# Designing an antibody Fv against a HicA family toxin

The target is a bacterial type II toxin-antitoxin system HicA family toxin.

Target sequence (residues unprefixed): MKKYSSNKDINMLVRILLKKKGWSIKQGRHPRLITPSGIKITVPSTPSDCRAFKSFKMDIRRLKEL

Starting Fv (heavy chain H:, light chain L:, each numbered sequentially): VH: QVQLVQSGAEVKKPGASVKVSCRASGYTPPMPYDSWVRQAPGQGLEWMGWIFPKYGNTDYSQKLQGRVTMTTDTSTNTVYMELRTLQSDDTAVYYCARFYVTEDPDGTLKVPDVWGQGTTVTVSS VL: DVVMTQSPLSLPVTLGQPASISCRSSQSLLDSDGNTRLNWFQQGPGQSPRRLIYKVSNRDSGVPDRFSGSGSGTDFTLKISRVEAEDVGVYYCMQRRRLIWTFGGGTKVEIK

Folding the sequences together gives this model.
């Protein structure tokens, strides 16, 4: 199972997004999630902040509007 | 309200570079991205590129790839567009535009756009 | 690369009468996620551009309801139901798939 983050909730969200049309991931030294509009974002791989999932989820919500 | 204020007009010789600044004043939105558009005299709009500072994304038009660089200074809420190896057909008004996400009290997201006033760059020998 | 073609290039209209502007793309603008990222911009004389319509038919905040957008695939239309003096200027369609922008050539609306 491909792992994108040490945070379980972030991993789950990324996997869900990658199943949707228009979402993809660009491989490399630091894999980047690509939104349907083409924005390339970095998945928080080792977040230390307990609020990391909520922050990432809100970022995804905003990105969907772009 | 966000306002974008661009640097003043520039006169350059062919082969030189120009660096146009675009400073946002007022409330700083959480997730802005900036696009640059130019307009030669009497011509239409031409997209140059965009920058999304939060994620370090830049993309430039194929025509300008290799000659244009967009950067930010987050301490001053300023975006820069540098165009190198200027030619006479780079004479134009250069606009910055900012897109950012806002949330209404009812939770509805909107993406307003704000444009700078434009910066005239004249390239002449 | 996507080419955007507008017609007419110049559109003189009588105040209070309708105006219609056509925009055609060289490729379908329908994305795999179901979105069609086709926008319309307005630029008044001596002014910066402003967005009027996004995703084909959605008006931005503060845009009068006399402006409407329609179309799909490769063919798109901006309509002004009753032209007012403040509507003079140049109108641009623009596609922005994956944040790569392409503008149409513009349509100059003027009062005759």
């Amino acid at each position: 199972m491909k792992k994108y983050s040490s945070n379980k909730d972030i991993n789950m969200l990324v996997r869900i997004l990658l199943k949707k049309k228009g979402w993809s991931i660009k491989q490399g030294r630091h894999p980047r999630l690509i939104t349907p509009s083409g924005i390339k974002i970095t998945v928080p791989s080792t977040p230390s902040d307990c609020r990391a999932f909520k922050s990432f989820k809100m970022d995804i919500r905003r990105l969907k509007e772009l | 309200q966000v306002q974008l204020v661009q640097s003043g007009a520039e006169v350059k010789k062919p082969g030189a570079s120009v660096k146009v600044s675009c400073r946002a004043s007022g409330y700083t939105p959480p997730m802005p991205y900036d696009s640059w558009v130019r307009q030669a005299p009497g011509q239409g709009l031409e997209w140059m590129g965009w920058i999304f500072p939060k994620y370090g994304n830049t993309d430039y038009s194929q025509k300008l790839q290799g000659r244009v660089t967009m950067t930010t200074d987050t301490s001053t809420n300023t975006v820069y567009m540098e165009l190198r190896t200027l030619q006479s057909d780079d004479t134009a008004v250069y606009y910055c535009a900012r897109f950012y996400v806002t949330e209404d009290p009812d939770g509805t997201l909107k993406v307003p756009d704000v444009w700078g006033q434009g910066t005239t760059v004249t390239v002449s020998s | 690369d996507v080419v955007m073609t507008q017609s007419p290039l110049s559109l003189p209209v009588t105040l209070g009468q309708p105006a219609s502007i056509s925009c055609r793309s060289s490729q379908s603008l329908l994305d795999s996620d179901g979105n069609t990222r086709l926008n319309w911009f307005q630029q008044g004389p001596g002014q910066s551009p402003r967005r009027l319509i996004y995703k084909v038919s959605n008006r931005d905040s503060g845009v009068p309801d006399r402006f409407s957008g329609s179309g799909s695939g490769t063919d798109f239309t901006l309509k002004i139901s009753r032209v007012e003096a403040e509507d003079v200027g140049v109108y641009y369609c623009m596609q922005r798939r994956r944040l790569i922008w392409t503008f149409g050539g513009g349509t100059k609306v003027e009062i005759k």

All structures and outcomes here are computed, not measured, and real binding may differ.

## Variant 1

Problem: Rank H:G107I plus L:R98L against the starting design: which is predicted to bind more strongly?

Solution: The starting design, by far. Its H:G107 in CDR-H3 makes a backbone hydrogen bond to target R61, and L:R98 in CDR-L3 touches S37. Isoleucine may crowd the glycine's position, but the variant has no reliable pose to confirm this.

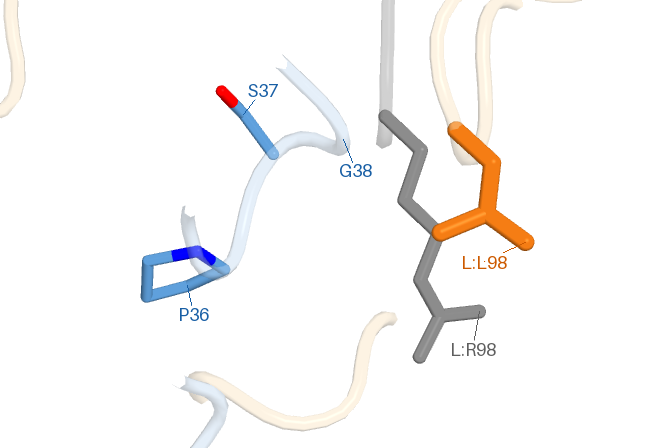
L:R98L near target P36, S37 and G38, with the old side chain gray, the new one orange and target residues blue. Here and below, any dashes link polar atoms that lie close in one sampled model; the text goes by what most predictions agree on, which may be fewer bonds.

## Variant 2

Problem: Claim: H:P30N, H:Y55H, H:G107S and L:L99S together leave predicted binding about unchanged. True or false?

Solution: False; predicted binding is worse. Polar replacements plausibly weaken the hydrophobic contacts of H:Y55 with target I41 and L63, and of L:L99 with I39. The new pose is uncertain.

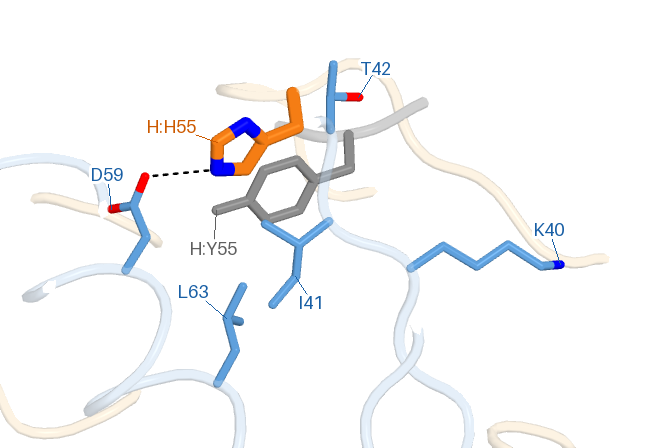
H:Y55H near target I41, D59 and L63.

## Variant 3

Problem: Compare H:F52V, H:V101S, H:L109Q plus L:L99F with the starting design: which should bind more tightly?

Solution: The starting design is predicted to. Its H:V101 and H:L109 lie against the target helix around R61 and R62, where polar replacements may fit poorly. H:F52 and L:L99, both touching I39, also change size, and the variant cannot be placed confidently.

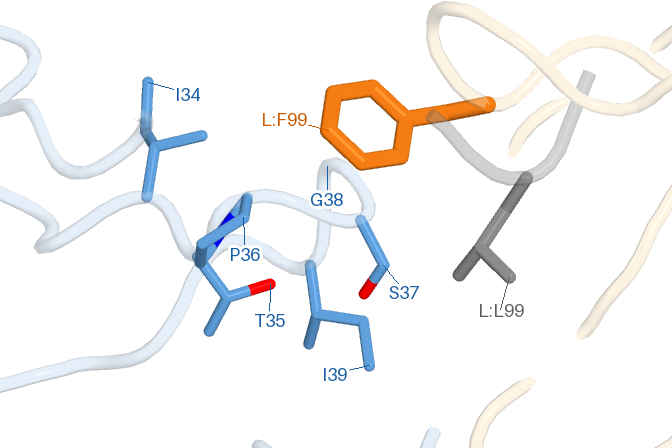
L:L99F laid onto the earlier pose, near target S37 and I39.

## Variant 4

Problem: Evaluate H:P30I plus H:P32Y: better, worse or equivalent?

Solution: A better predicted binder, which becomes the current lead. In CDR-H1, H:I30 keeps proline's contact with target R62, while H:32 has no stable contact before or after. H:Y55 loses its hydrogen bond to D59. The contacts do not explain the gain; removing two prolines may relax the loop.

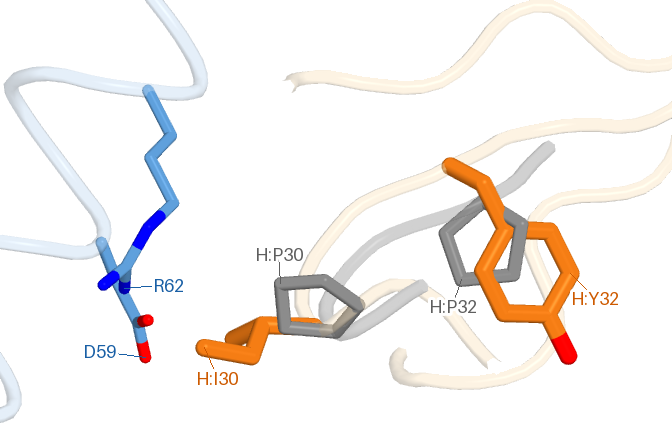
H:P30I and H:P32Y near target D59 and R62.

## Variant 5

Problem: Rank H:G107A plus L:R96T against the current lead: which is predicted to bind more strongly?

Solution: The lead, by a wide margin. Both original residues form hydrogen bonds, H:G107 to target R61 and L:R96 to the L66 backbone. Even a methyl group may disturb CDR-H3, though no trustworthy pose emerges.

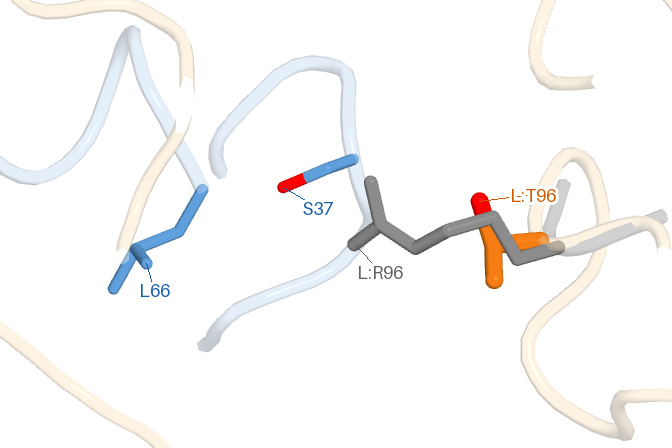
L:R96T laid onto the earlier pose, near target S37 and L66.

## Variant 6

Problem: Claim: a variant with H:Y33F, H:L109R, L:D33L and L:R37K binds about as well as the lead. True or false?

Solution: False; it is predicted to bind far worse. In the lead, H:Y33 touches target L66, and the two CDR-L1 residues touch P36 and S37. H:L109 lies against R61, R62 and E65, so the two target arginines might repel a third. The pose is unresolved.

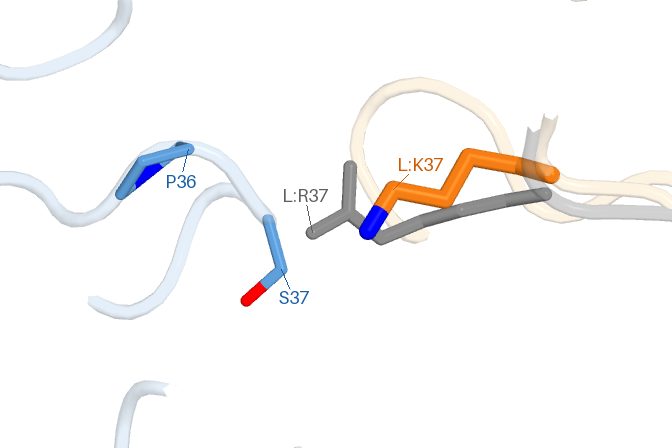
L:R37K laid onto the earlier pose, near target P36 and S37.

## Variant 7

Problem: Compare H:Y55W plus H:G107T with the lead: which is modelled to bind more tightly?

Solution: The lead, by far. Tryptophan may be too bulky for tyrosine's place against target I41 and L63, and threonine may distort the backbone that bonds to R61. No dependable pose supports either explanation.

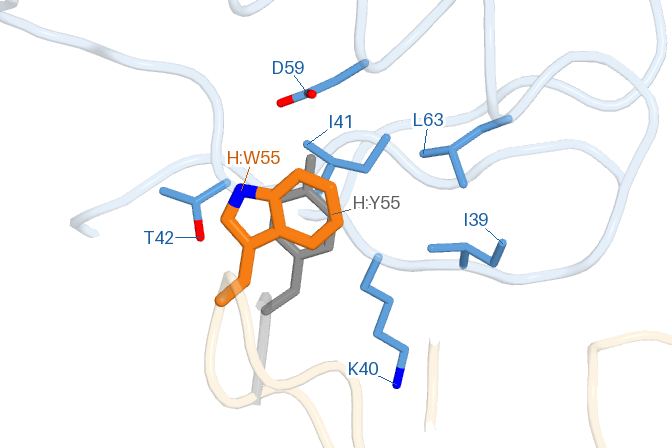
H:Y55W near target I41, D59 and L63.

## Variant 8

Problem: Evaluate H:F52V, H:N57S, L:D33N and L:R96D together: better, worse or equivalent?

Solution: Better in prediction, making this the current lead. In CDR-H2, H:V52 keeps target I39 but gives up L63 and L66, and H:S57 preserves the hydrogen bond to the K40 backbone. L:N33 leaves P36 and only grazes K64, while L:D96 loses the bond to the L66 backbone.

Elsewhere, H:W50 now meets I39, L:S32 meets K21, and H:Y55 regains its D59 bond. Smaller side chains may let CDR-H2 settle against the target strand, but no single substitution can be credited.

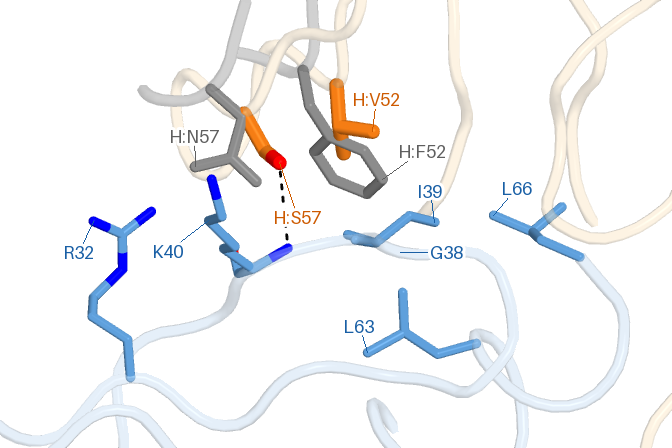
H:N57S and H:F52V near target I39, K40, L63 and L66.

## Variant 9

Problem: Rank H:T108S plus L:W101M against the lead: which is expected to bind more strongly?

Solution: The lead, by a large margin. Neither position steadily touches the target, before or after. Yet H:G107 and H:L109 lose target R61 and H:I30 loses R62, while the light chain gains backbone hydrogen bonds with K64 and E65. This suggests an indirect shift in pose.

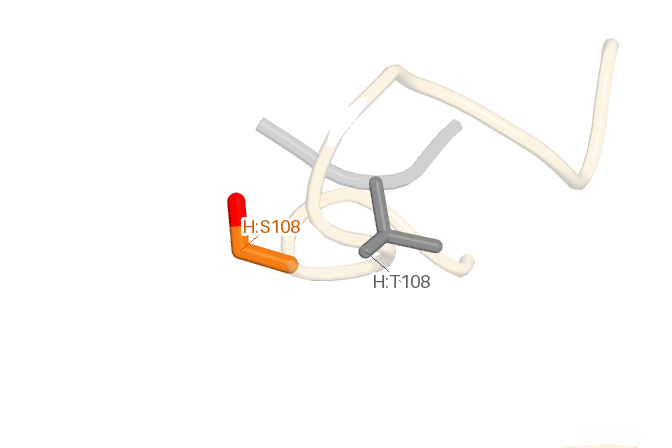
H:T108S, with the old binder laid onto the new pose and no target residue nearby.

## Variant 10

Problem: Claim: H:I30P plus H:T108S binds about as well as the lead. True or false?

Solution: True in the prediction, so the lead stays. Proline only brushes target R62, H:S108 remains out of steady contact, and H:Y55 loses its D59 bond. H:T108S is apparently tolerable here.

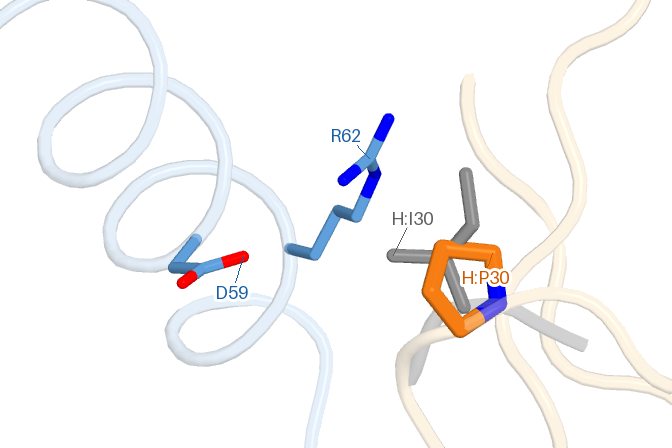
H:I30P near target D59 and R62.

## Variant 11

Problem: Compare H:Y55Q plus H:S57V with the lead: which is predicted to bind more tightly?

Solution: The lead, by far. Glutamine trades tyrosine's contacts with target I41 and D59 for a hydrogen bond to the K40 backbone. Valine, lacking a hydroxyl, still touches K40 but loses serine's bond. Salt bridges from H:K54 to D59 and H:E103 to R61 also vanish, and a new one from L:K55 to E65 apparently cannot compensate.

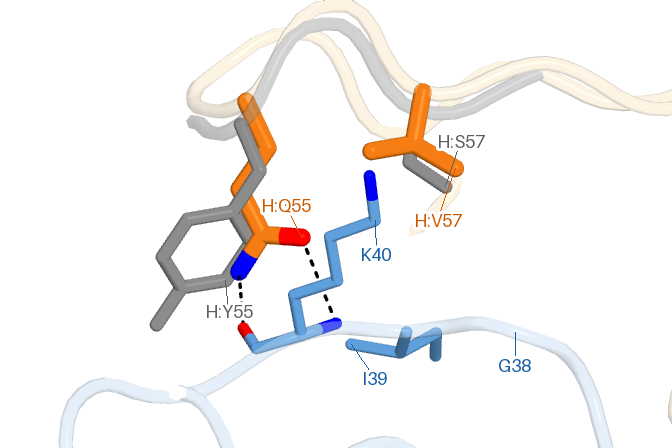
H:Y55Q and H:S57V near target G38, I39 and K40, with the old binder laid onto the new pose.

## Variant 12

Problem: Evaluate H:G107A plus H:V111I: better, worse or equivalent?

Solution: A far worse predicted binder. H:A107 loses the bond to target R61, and H:I111 loses valine's contacts with E65 and L66. H:L109 also leaves R61. Each substitution adds just one carbon, suggesting that CDR-H3 has little spare room.

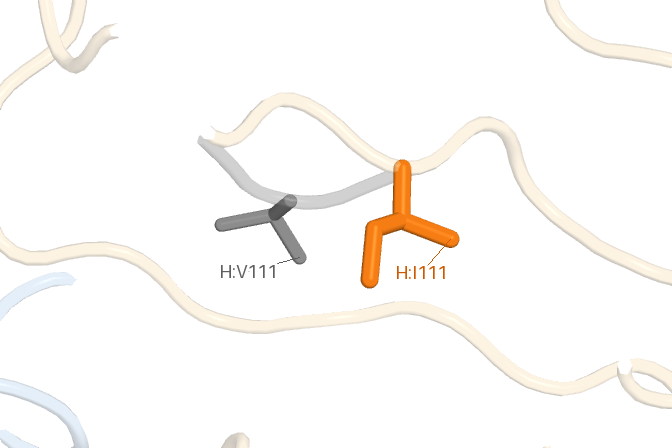
H:V111I, with the old binder laid onto the new pose and no target residue nearby.

## Variant 13

Problem: Rank H:D104L plus L:W101M against the lead: which is predicted to bind more strongly?

Solution: The variant, which becomes the current lead. Neither position has a stable target contact before or after, and H:Y55 loses its D59 bond, so contacts leave the gain unexplained. L:W101M also appears in variant 9, so its effect may depend on its partner.

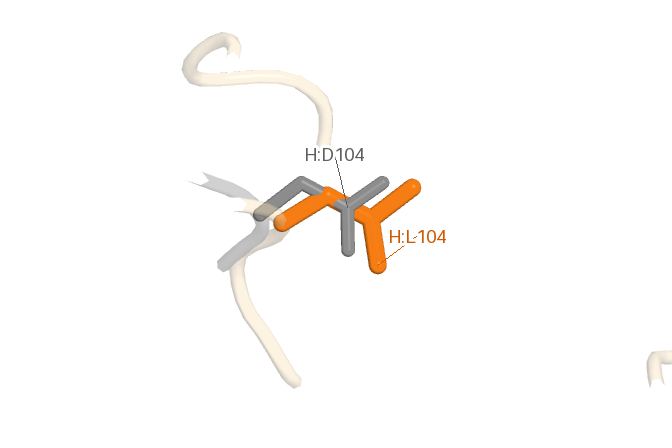
H:D104L, with no target residue close enough to draw.

## Variant 14

Problem: Claim: H:I30P plus H:V101L binds about as well as the lead. True or false?

Solution: False; modelled binding is far worse. H:P30 still touches target R62, and H:L101 adds L63 to valine's R62 and L66 contacts. However, H:G107 and H:L109 lose R61. The longer leucine may push CDR-H3 off that part of the helix.

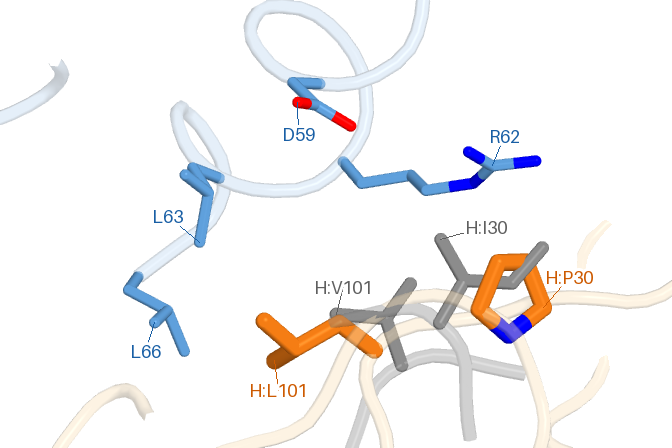
H:V101L and H:I30P near target R62, L63 and L66.

## Variant 15

Problem: Compare H:Y55M, H:L109Q, H:V111F plus L:L99Y with the lead: which is expected to bind more tightly?

Solution: The lead, by a wide margin. All four positions supply packing. Aromatic rings may overfill the spaces of H:V111 against target E65 and L66 and of L:L99 against S37 and I39, though the variant's placement is uncertain.

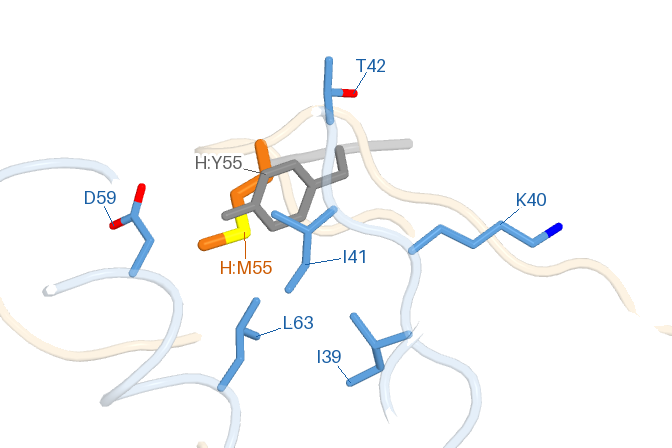
H:Y55M near target I41, D59 and L63.

## Variant 16

Problem: Evaluate H:W50I, H:S57Q, H:V101Q and H:L109Y together: better, worse or equivalent?

Solution: Far worse in prediction. H:I50 loses target G38 and I39, and H:Q101 loses L66. H:Q57 adds a hydrogen bond to the G38 backbone and H:Y109 adds one to R61, but R61 loses H:E103 and H:G107. The new polar contacts seem a poor exchange.

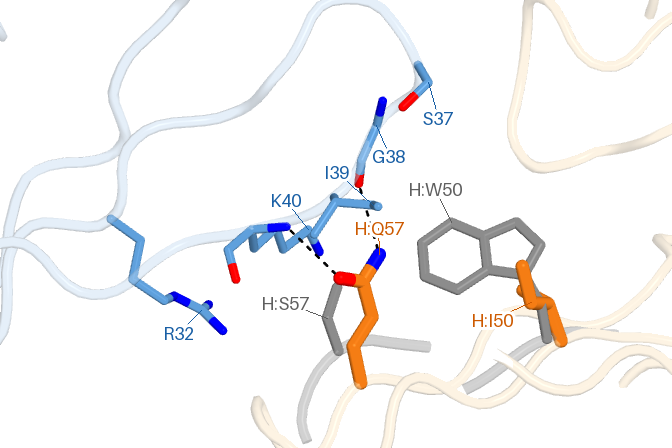
H:S57Q and H:W50I near target G38, I39 and K40.

## Variant 17

Problem: Rank H:Y55E, H:V111S, L:S32T plus L:L99Q against the lead: which is predicted to bind more strongly?

Solution: The lead, by far. H:E55 leaves target I41 and L63 for a salt bridge with R32, and H:S111 loses L66. L:T32 moves from K21 to P36, and L:Q99 hydrogen-bonds to S37 and the L66 backbone. H:K54 loses D59 and H:S57 loses K40, suggesting that CDR-H2 slips as hydrophobic packing is removed.

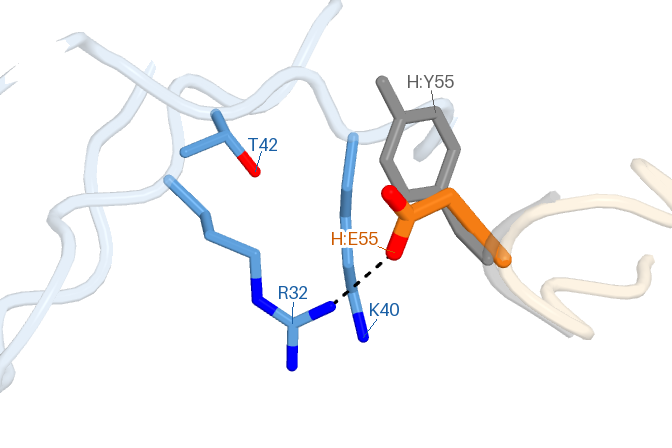
H:Y55E near target R32, K40 and T42, with the old binder laid onto the new pose.

## What the predictions favor

Variant 13 is the overall best, predicted to bind far better than the start. It carries H:P30I, H:P32Y, H:F52V, H:N57S, H:D104L, L:D33N, L:R96D and L:W101M.

Final sequence: VH: QVQLVQSGAEVKKPGASVKVSCRASGYTPIMYYDSWVRQAPGQGLEWMGWIVPKYGSTDYSQKLQGRVTMTTDTSTNTVYMELRTLQSDDTAVYYCARFYVTELPDGTLKVPDVWGQGTTVTVSS VL: DVVMTQSPLSLPVTLGQPASISCRSSQSLLDSNGNTRLNWFQQGPGQSPRRLIYKVSNRDSGVPDRFSGSGSGTDFTLKISRVEAEDVGVYYCMQDRRLIMTFGGGTKVEIK

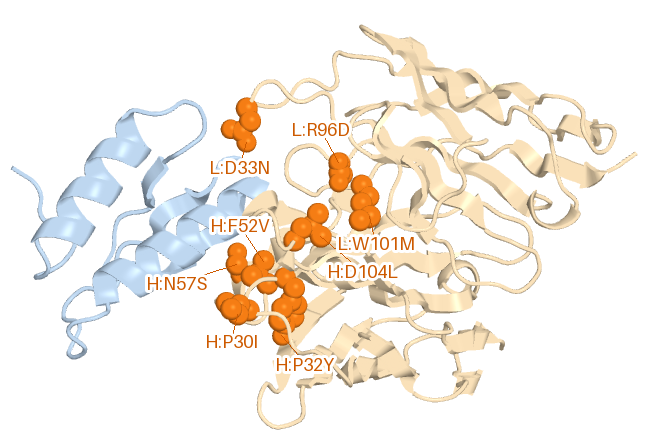
The final complex, with the target pale blue, the binder pale orange and side chains that differ from the start as orange spheres.

Substitutions always come in groups here, so preferences at single positions are inferences. Along the target helix and adjoining L66, the predictions favor glycine at H:107, leucine at H:109, compact valines at H:101 and H:111, and packing from H:I30, H:M31 and H:Y33. Complementary charges pair H:E103 with R61 and H:K54 with D59.

Along the target strand, they favor hydrophobic H:W50, H:V52 and L:L99 around I39, a small hydrogen-bonding residue at H:57 for the K40 backbone, and tyrosine at H:55 against I41. That tyrosine's bond to D59 appears dispensable.

They disfavor enlarging the CDR-H3 contact residues, loosening the hold on R61, and trading hydrophobic packing for extra polar contacts.